The target is a DUF7668 domain-containing protein from Catellatospora sp. TT07R-123. Its binding site combines a short strand near the N-terminus, the loops flanking that strand, and a sheet surface where hydrophobic and charged side chains mix.

Target sequence: MNRHSSSEAGAGRRFGGVNVSDDLRGFRVPERFRPLLEDIVRRIAVGDYEGVSRDFSPYAGDPRHDLGLWARQYPARLVPLPAAAWEEIECMHFEERSEWEVWVDLWSDCGRTDLTLLVDVIDHGGEIDVRVRDLRVM

The starting design is a 94-residue minibinder: MSLLDRIVEKVIEKAVEVLKELNIPEDNLTIHINREEGMALFVLDSPSKKAFEFFEKLGKILGLKPKDIKIAGPFDGIYYIRIRLSPDMASILQ

The two are predicted to dock like this:
């Protein structure tokens, strides 16, 4: 797509050097992804950051990437996602891609936290791959 | 052109202005839009200080409340900035 062509409104236009696309699909997490996300959060809640990183992170083994850095220091006890969490989890999906970018705010025994898990979910016709990218305070 | 479409165009215009003010390369920003839901996702490749200056300045120009903006990152040096777009932002069209 020519990124510098016209000023017409719509997907794929450029404004100066900035790419602008009308391809963002929506913000609700498909139900089929929930069991995997719940499992990952459950493992984080019991402190299995190294296991989650090993199993799901593209950065596993990188000494500069510590998935548990912020979670170990968090002053409240992290818990599995309550049912209410799903109303607040944001999911971004683009029209031309098989992947969803999911921002999962974690919860504690005192309520919703500012600790967020960034996850990419790729759906290969029903076969779901998950990549845990980061876990940090937002 | 709908009111929301005009708001979207102005938001993009202001974003470009802020990038120039901060000397952030314009190729480092991609904006994804959902006009039906009134949402914009800014994907910004920038050092943290400039990234935070960018969304602080843009948020001020657009009159955004904290509930209208969410920032995630950096993930591999990339910030994701989600902005809710609403008719309440029509004042930026002056």
């Amino acid at each position: 797509m020519n990124r510098h062509s016209s000023s017409e409104a719509g997907a794929g236009r450029r404004f100066g050097g900035v790419n602008v696309s009308d391809d963002l699909r929506g913000f609700r997490v498909p139900e089929r992804f929930r069991p995997l996300l719940e499992d990952i959060v459950r493992r984080i809640a019991v402190g299995d950051y190294e296991g989650v990183s090993r199993d799901f992170s593209p950065y596993a083994g990188d000494p500069r990437h510590d998935l548990g850095l912020w979670a170990r220091q968090y002053p409240a006890r992290l818990v599995p996602l309550p049912a209410a969490a799903w109303e607040e989890i944001e999911c971004m999906h683009f029209e031309e891609r098989s992947e969803w970018e999911v921002w999962v705010d974690l919860w504690s025994d005192c309520g919703r936290t500012d600790l967020t898990l960034l996850v990419d979910v790729i759906d290969h016709g029903g076969e779901i791959d998950v990549r845990v990218r980061d876990l940090r305070v937002m | 052109m709908s009111l929301l479409d005009r708001i979207v165009e102005k938001v993009i215009e202001k974003a470009v202005e802020v990038l120039k003010e901060l000397n952030i390369p314009e190729d480092n920003l991609t904006i994804h839009i959902n006009r039906e839901e009134g949402m914009a996702l800014f994907v910004l490749d920038s050092p943290s200080k400039k990234a935070f200056e960018f969304f602080e300045k843009l948020g001020k120009i657009l009159g955004l409340k904290p509930k209208d903006i969410k920032i995630a990152g950096p993930f591999d040096g990339i910030y994701y900035i989600r902005i809710r777009l609403s008719p309440d932002m029509a004042s930026i069209l002056q």

The binder's first strand pairs with the target backbone at N19, S21 and L24, its first helix rests against target F15, and its other strands cover target W103. All structures and binding effects here are computed, and only experiments could confirm them.

Round 1. Is the K67→R variant predicted to lose affinity for the target?

Result: No, predicted affinity is preserved. Neither side chain makes a lasting target contact from this loop position, and the starting design remains the running best.

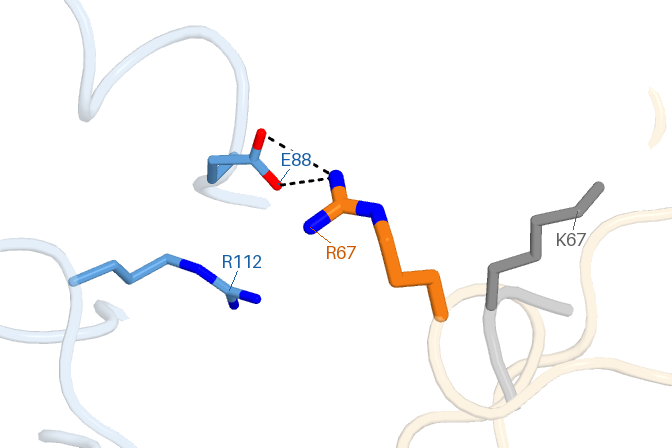
K67→R near target E88 and R112, with the old side chain gray, the new one orange and target residues blue. These views use one predicted model apiece and draw its polar contacts as dashes; the discussion ignores those that don't recur across predictions.

Round 2. True or false: relative to the running best, M39→K/F75→L is expected to favor binding.

Result: False; it is expected to disfavor binding. Binder M39, in the second strand, lies against target L24 and F27, while loop residue F75 meets target L118 and D134. The variant cannot be placed reliably. Adding charge to one hydrophobic contact or shrinking the other could be responsible.

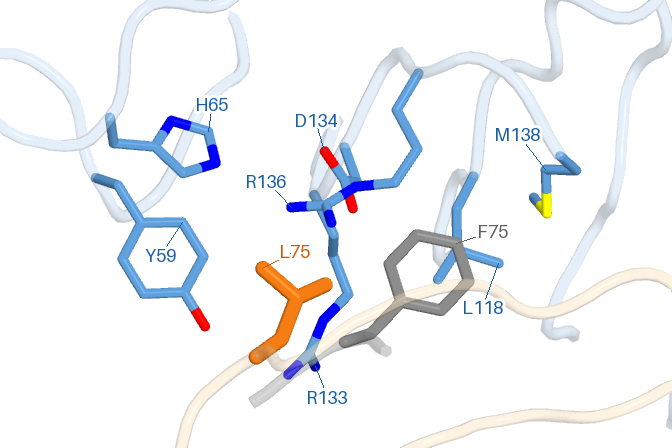
F75→L among target residues including Y59, L118, R133 and D134.

Round 3. Does E26→G/Y80→F outperform the running best in modelled binding?

Result: No, they perform alike. The binder loop gives up E26's hydrogen bond to target G17, and position 80, in the fourth strand, now only grazes target W103. New backbone hydrogen bonds from binder D27 and L29 to target G17 and N19 may compensate.

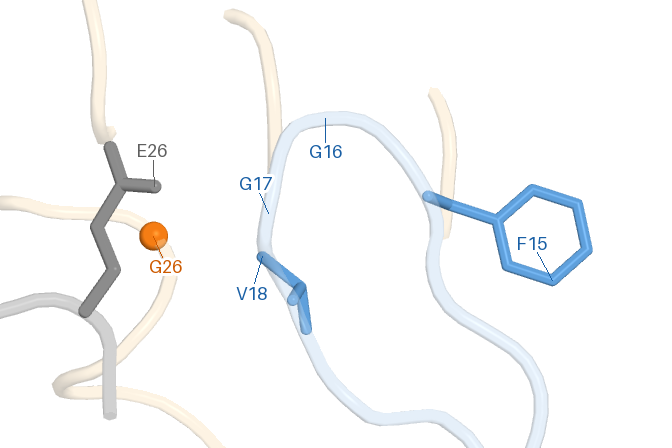
E26→G beside target F15, G16, G17 and V18.

Round 4. Is the I31→Y/N34→Y variant predicted to lose affinity?

Result: Yes, the predicted loss is large. In the binder's first strand, I31 pairs with target N19 and S21 and touches V18, while N34 hydrogen-bonds to the backbone of target L24 and R25. No dependable pose emerges, perhaps because bulky rings crowd the paired strands.

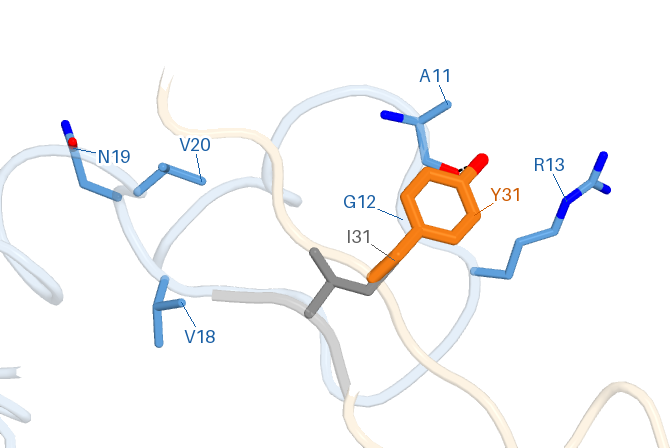
I31→Y with target residues including R13, V18, N19 and V20.

Round 5. True or false: Y80→E/R84→K is expected to favor binding.

Result: True, predicted binding improves, and this becomes the running best. Binder position 80 trades packing against target W103 for a salt bridge with R133, despite the like charge of target E101 nearby. Position 84, on the same strand, only brushes target E90 before and after. The new bridge is a plausible cause, but neither replacement is tested alone.

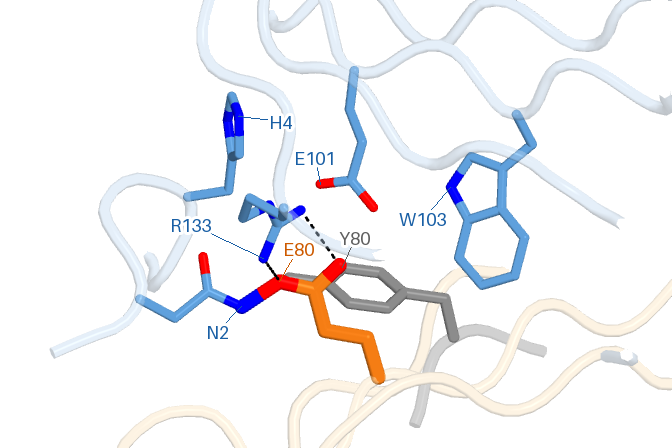
Y80→E with target residues including E101, W103 and R133.

Round 6. Does V43→N/R82→W outperform the running best in modelled binding?

Result: No, it underperforms by a wide margin. Tryptophan in the binder's fourth strand touches target E90, M92 and W103 but cannot reproduce arginine's salt bridge to E90. Binder position 43 has no stable target contact either way, though asparagine could unsettle the second strand. Either change may contribute.

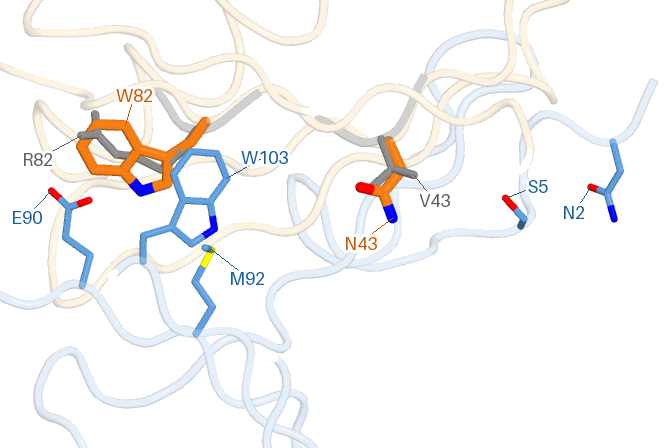
R82→W and V43→N with target residues including E90, M92 and W103.

Round 7. Is the E26→R/K70→L variant predicted to lose affinity?

Result: Yes, predicted affinity falls. In the binder's third strand, leucine still meets target W103 but loses lysine's salt bridge to D105 and contact with M138. The hydrogen bond from binder position 26 shifts from target G17 to G16, and binder E9 loses its bridge to target R13. The missing charge pairs may explain the decline.

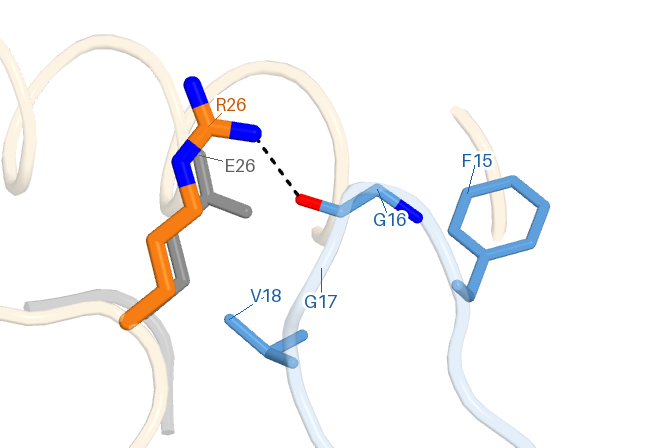
E26→R beside target F15, G16, G17 and V18.

Round 8. True or false: R82→K is expected to favor binding.

Result: False; it is expected to disfavor binding. Lysine keeps the salt bridge to target E90 and contact with W103, so charge alone seems insufficient. Arginine's longer reach and flat tip may fit better, although binder E9 also loses its bridge to target R13.

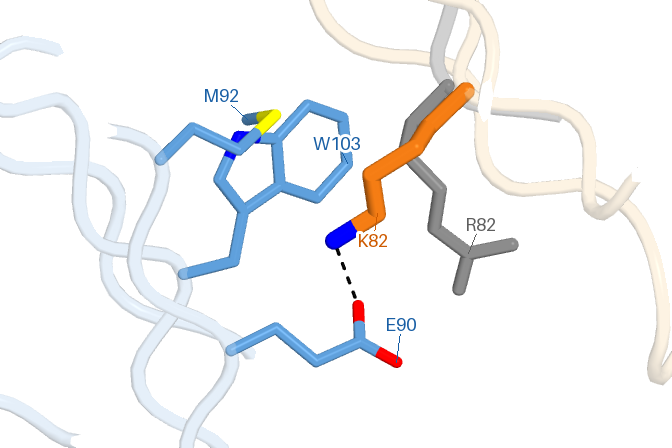
R82→K with target E90, M92 and W103.

Round 9. Does I31→L/E37→D outperform the running best in modelled binding?

Result: No, they perform alike. Leucine retains the backbone bonds to target N19 and S21 and packing against V20, though not V18. The shorter D37 in the binder loop lets go of target F27. With strand pairing intact, these losses appear tolerable.

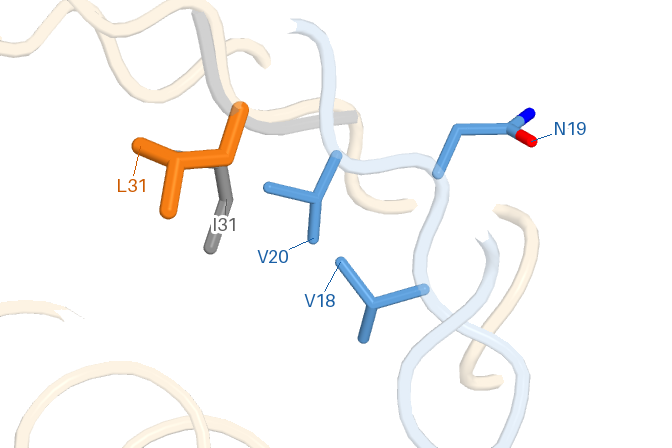
I31→L beside target V18, N19 and V20.

Round 10. Is the N34→E variant predicted to lose affinity?

Result: Yes, predicted affinity drops sharply. In the running best, binder N34 rests on target L24 and hydrogen-bonds to the backbone of G26. The variant has no reliable pose. Glutamate is longer, charged and unable to donate a side-chain hydrogen bond, so it probably suits this loop poorly.

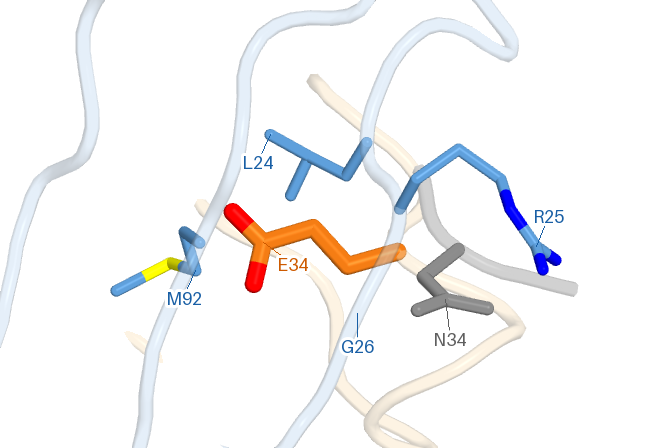
N34→E laid onto the earlier design's pose, with target L24, R25, G26 and M92.

Round 11. True or false: K70→W is expected to favor binding.

Result: False; it is expected to disfavor binding strongly. Binder K70 lies along target W103 and M138 and pairs its charge with D105. Tryptophan offers bulk without charge, which may be why the variant finds no convincing placement.

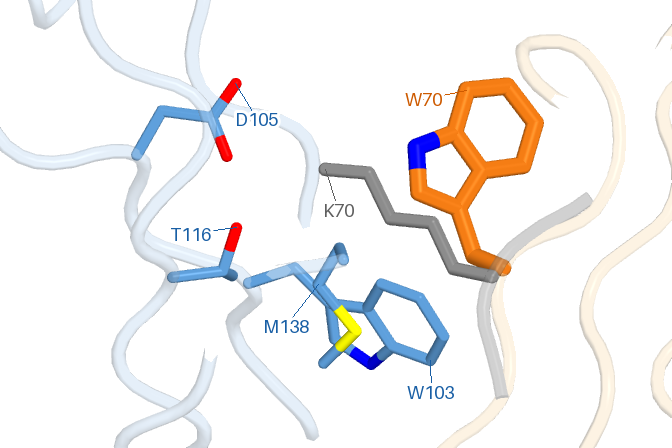
K70→W with target W103, D105, T116 and M138.

Round 12. Does E37→L/E80→D outperform the running best in modelled binding?

Result: No, they perform alike. Aspartate keeps the salt bridge to target R133, suggesting that either acid serves at binder position 80. Binder position 37 moves its contact from target F27 to G26. Neither replacement is kept.

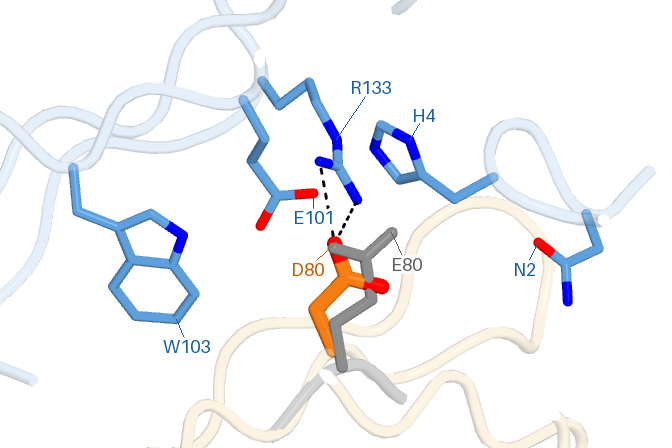
E80→D with target residues including E101, W103 and R133.

Round 13. Is the E37→P variant predicted to lose affinity?

Result: No, predicted affinity is preserved. Proline sits against target F27 as glutamate does, so this binder loop position apparently needs no charge. The running best is unchanged.

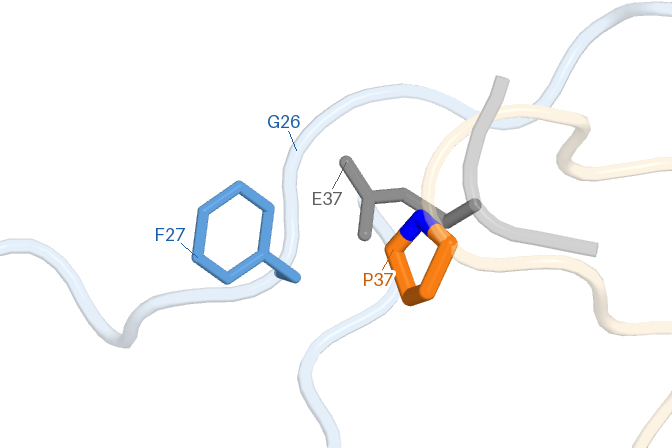
E37→P beside target G26 and F27.

Round 14. True or false: K70→R/K84→E is expected to favor binding.

Result: False; it is expected to disfavor binding. Arginine keeps the contacts with target W103 and D105, loses M138 and adds a hydrogen bond to T116. Binder position 84 loses its light touch on target E90. Repulsion between those two glutamates is plausible, but cannot be separated from the arginine's effect.

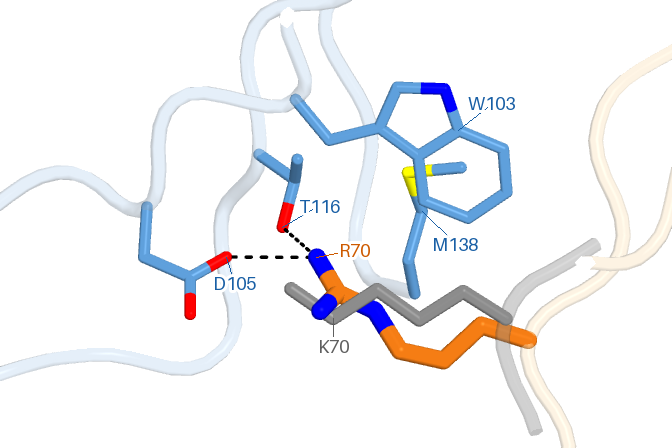
K70→R with target W103, D105, T116 and M138.

Round 15. Does I71→P outperform the running best in modelled binding?

Result: No, it underperforms severely. Binder position 71 hardly meets the target in either form, yet neighboring K70 loses its salt bridge to target D105. Proline lacks a backbone NH and probably distorts the third strand, which positions that lysine.

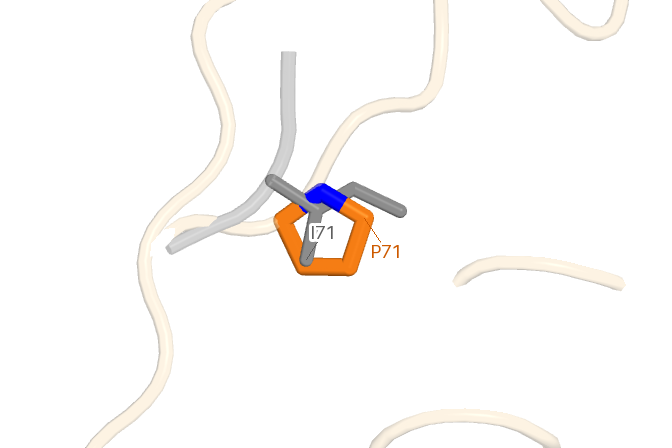
I71→P, with no target residue close enough to be drawn.

Round 16. Is the K70→H variant predicted to lose affinity?

Result: Yes, the predicted loss is large. Histidine still touches target W103, but the D105 bridge and M138 contact vanish. Shorter and mostly neutral, it seems unable to supply lysine's reach and charge.

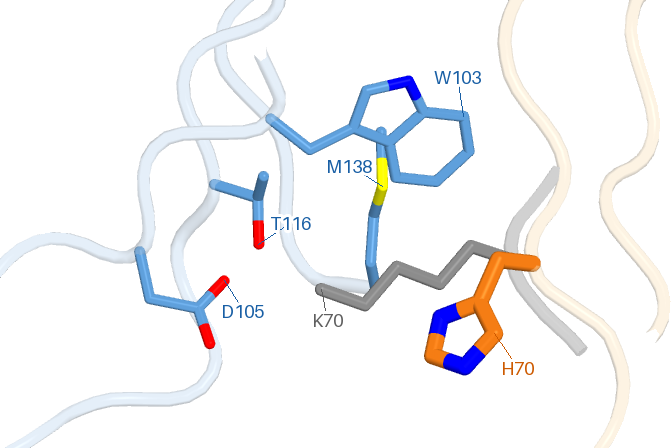
K70→H with target W103, D105, T116 and M138.

Round 17. True or false: on the current running best, K67→R is expected to favor binding.

Result: True, predicted binding improves, and the replacement is carried forward. The arginine now lies against target R112, and such pairs can stack despite their like charges. Binder E13 and M39 also gain contacts with target F15 and E90, respectively, while binder E9 leaves F15. The same replacement is neutral in round 1, so its benefit may depend on Y80→E/R84→K, though the contacts do not show how.

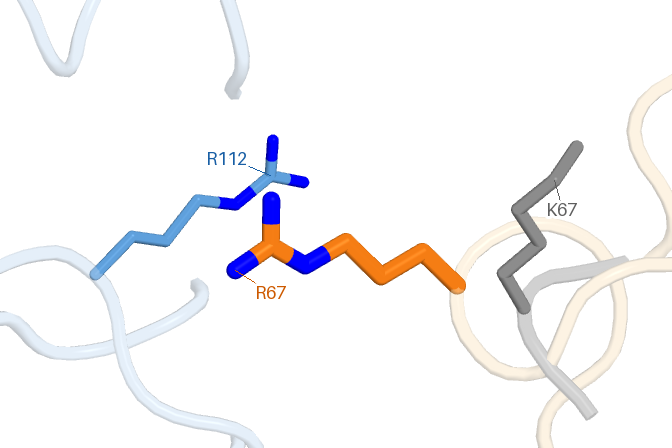
K67→R beside target R112.

Round 18. Does D27→P/T30→A outperform the running best in modelled binding?

Result: No, they perform alike. The original loop and first-strand residues only skim target G17 and N19. Both new residues reach target S6, proline through a backbone hydrogen bond and alanine through packing, with no evident benefit. Neither is kept.

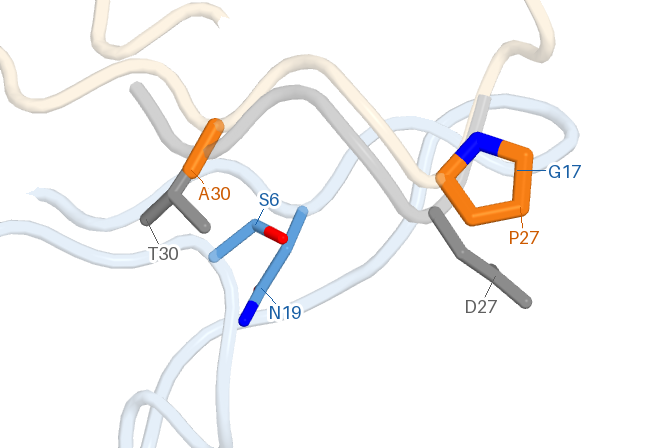
T30→A and D27→P with target S6, G17 and N19.

Round 19. Is the I31→Y/I71→V variant predicted to lose affinity?

Result: Yes, predicted affinity falls steeply. Binder I31 nestles against target V18 and V20, whereas I71 has only glancing contacts. The variant yields no trustworthy pose, echoing round 4. Tyrosine crowding the strand pair is the likelier cause, although it is never tested alone.

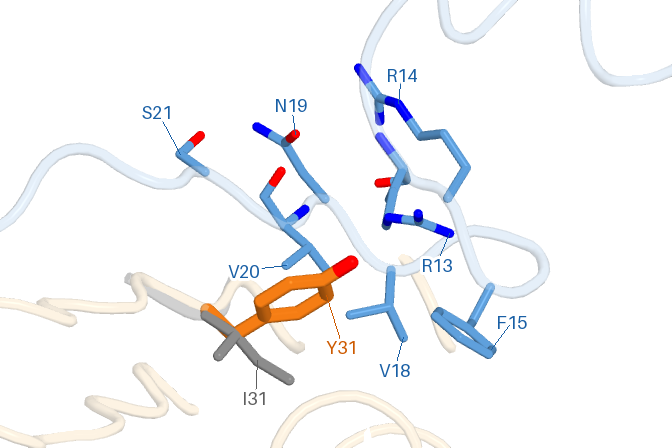
I31→Y laid onto the earlier design's pose, with target residues including V18, N19, V20 and S21.

The overall best is the round 17 design, carrying K67→R/Y80→E/R84→K. Its interface is modelled with confidence, and it is predicted to bind far better than the start.

Final sequence: MSLLDRIVEKVIEKAVEVLKELNIPEDNLTIHINREEGMALFVLDSPSKKAFEFFEKLGKILGLKPRDIKIAGPFDGIYEIRIKLSPDMASILQ

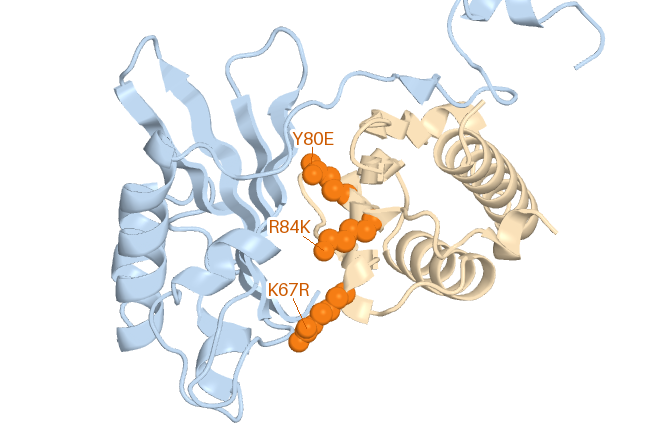
The whole final complex, with the target pale blue, the binder pale orange and side chains that differ from the start as orange spheres.

The predictions favor a binder that pairs its first strand with target residues 19 to 24, using isoleucine or leucine at position 31 and asparagine at 34. Around that pairing, binder I12 and V16 cover target F15, M39 and L41 meet target M92, and F75 meets target L118.

Across the target's sheet, they favor well-placed charges on the binder: lysine at 70 for target D105, arginine at 82 for target E90, and an acid at 80 for target R133, accompanied by lysine at 84. Arginine at binder position 67 helps in that setting, while position 37 accepts varied side chains.

The predictions argue against tryptophan or histidine at binder position 70, glutamate at 34, proline at 71 and even lysine at 82. With less certainty, because these come in pairs with other replacements, they also discourage tyrosine at 31, leucine at 70, tryptophan at 82, an acid at 84 and weakening the hydrophobic contacts at 39 and 75.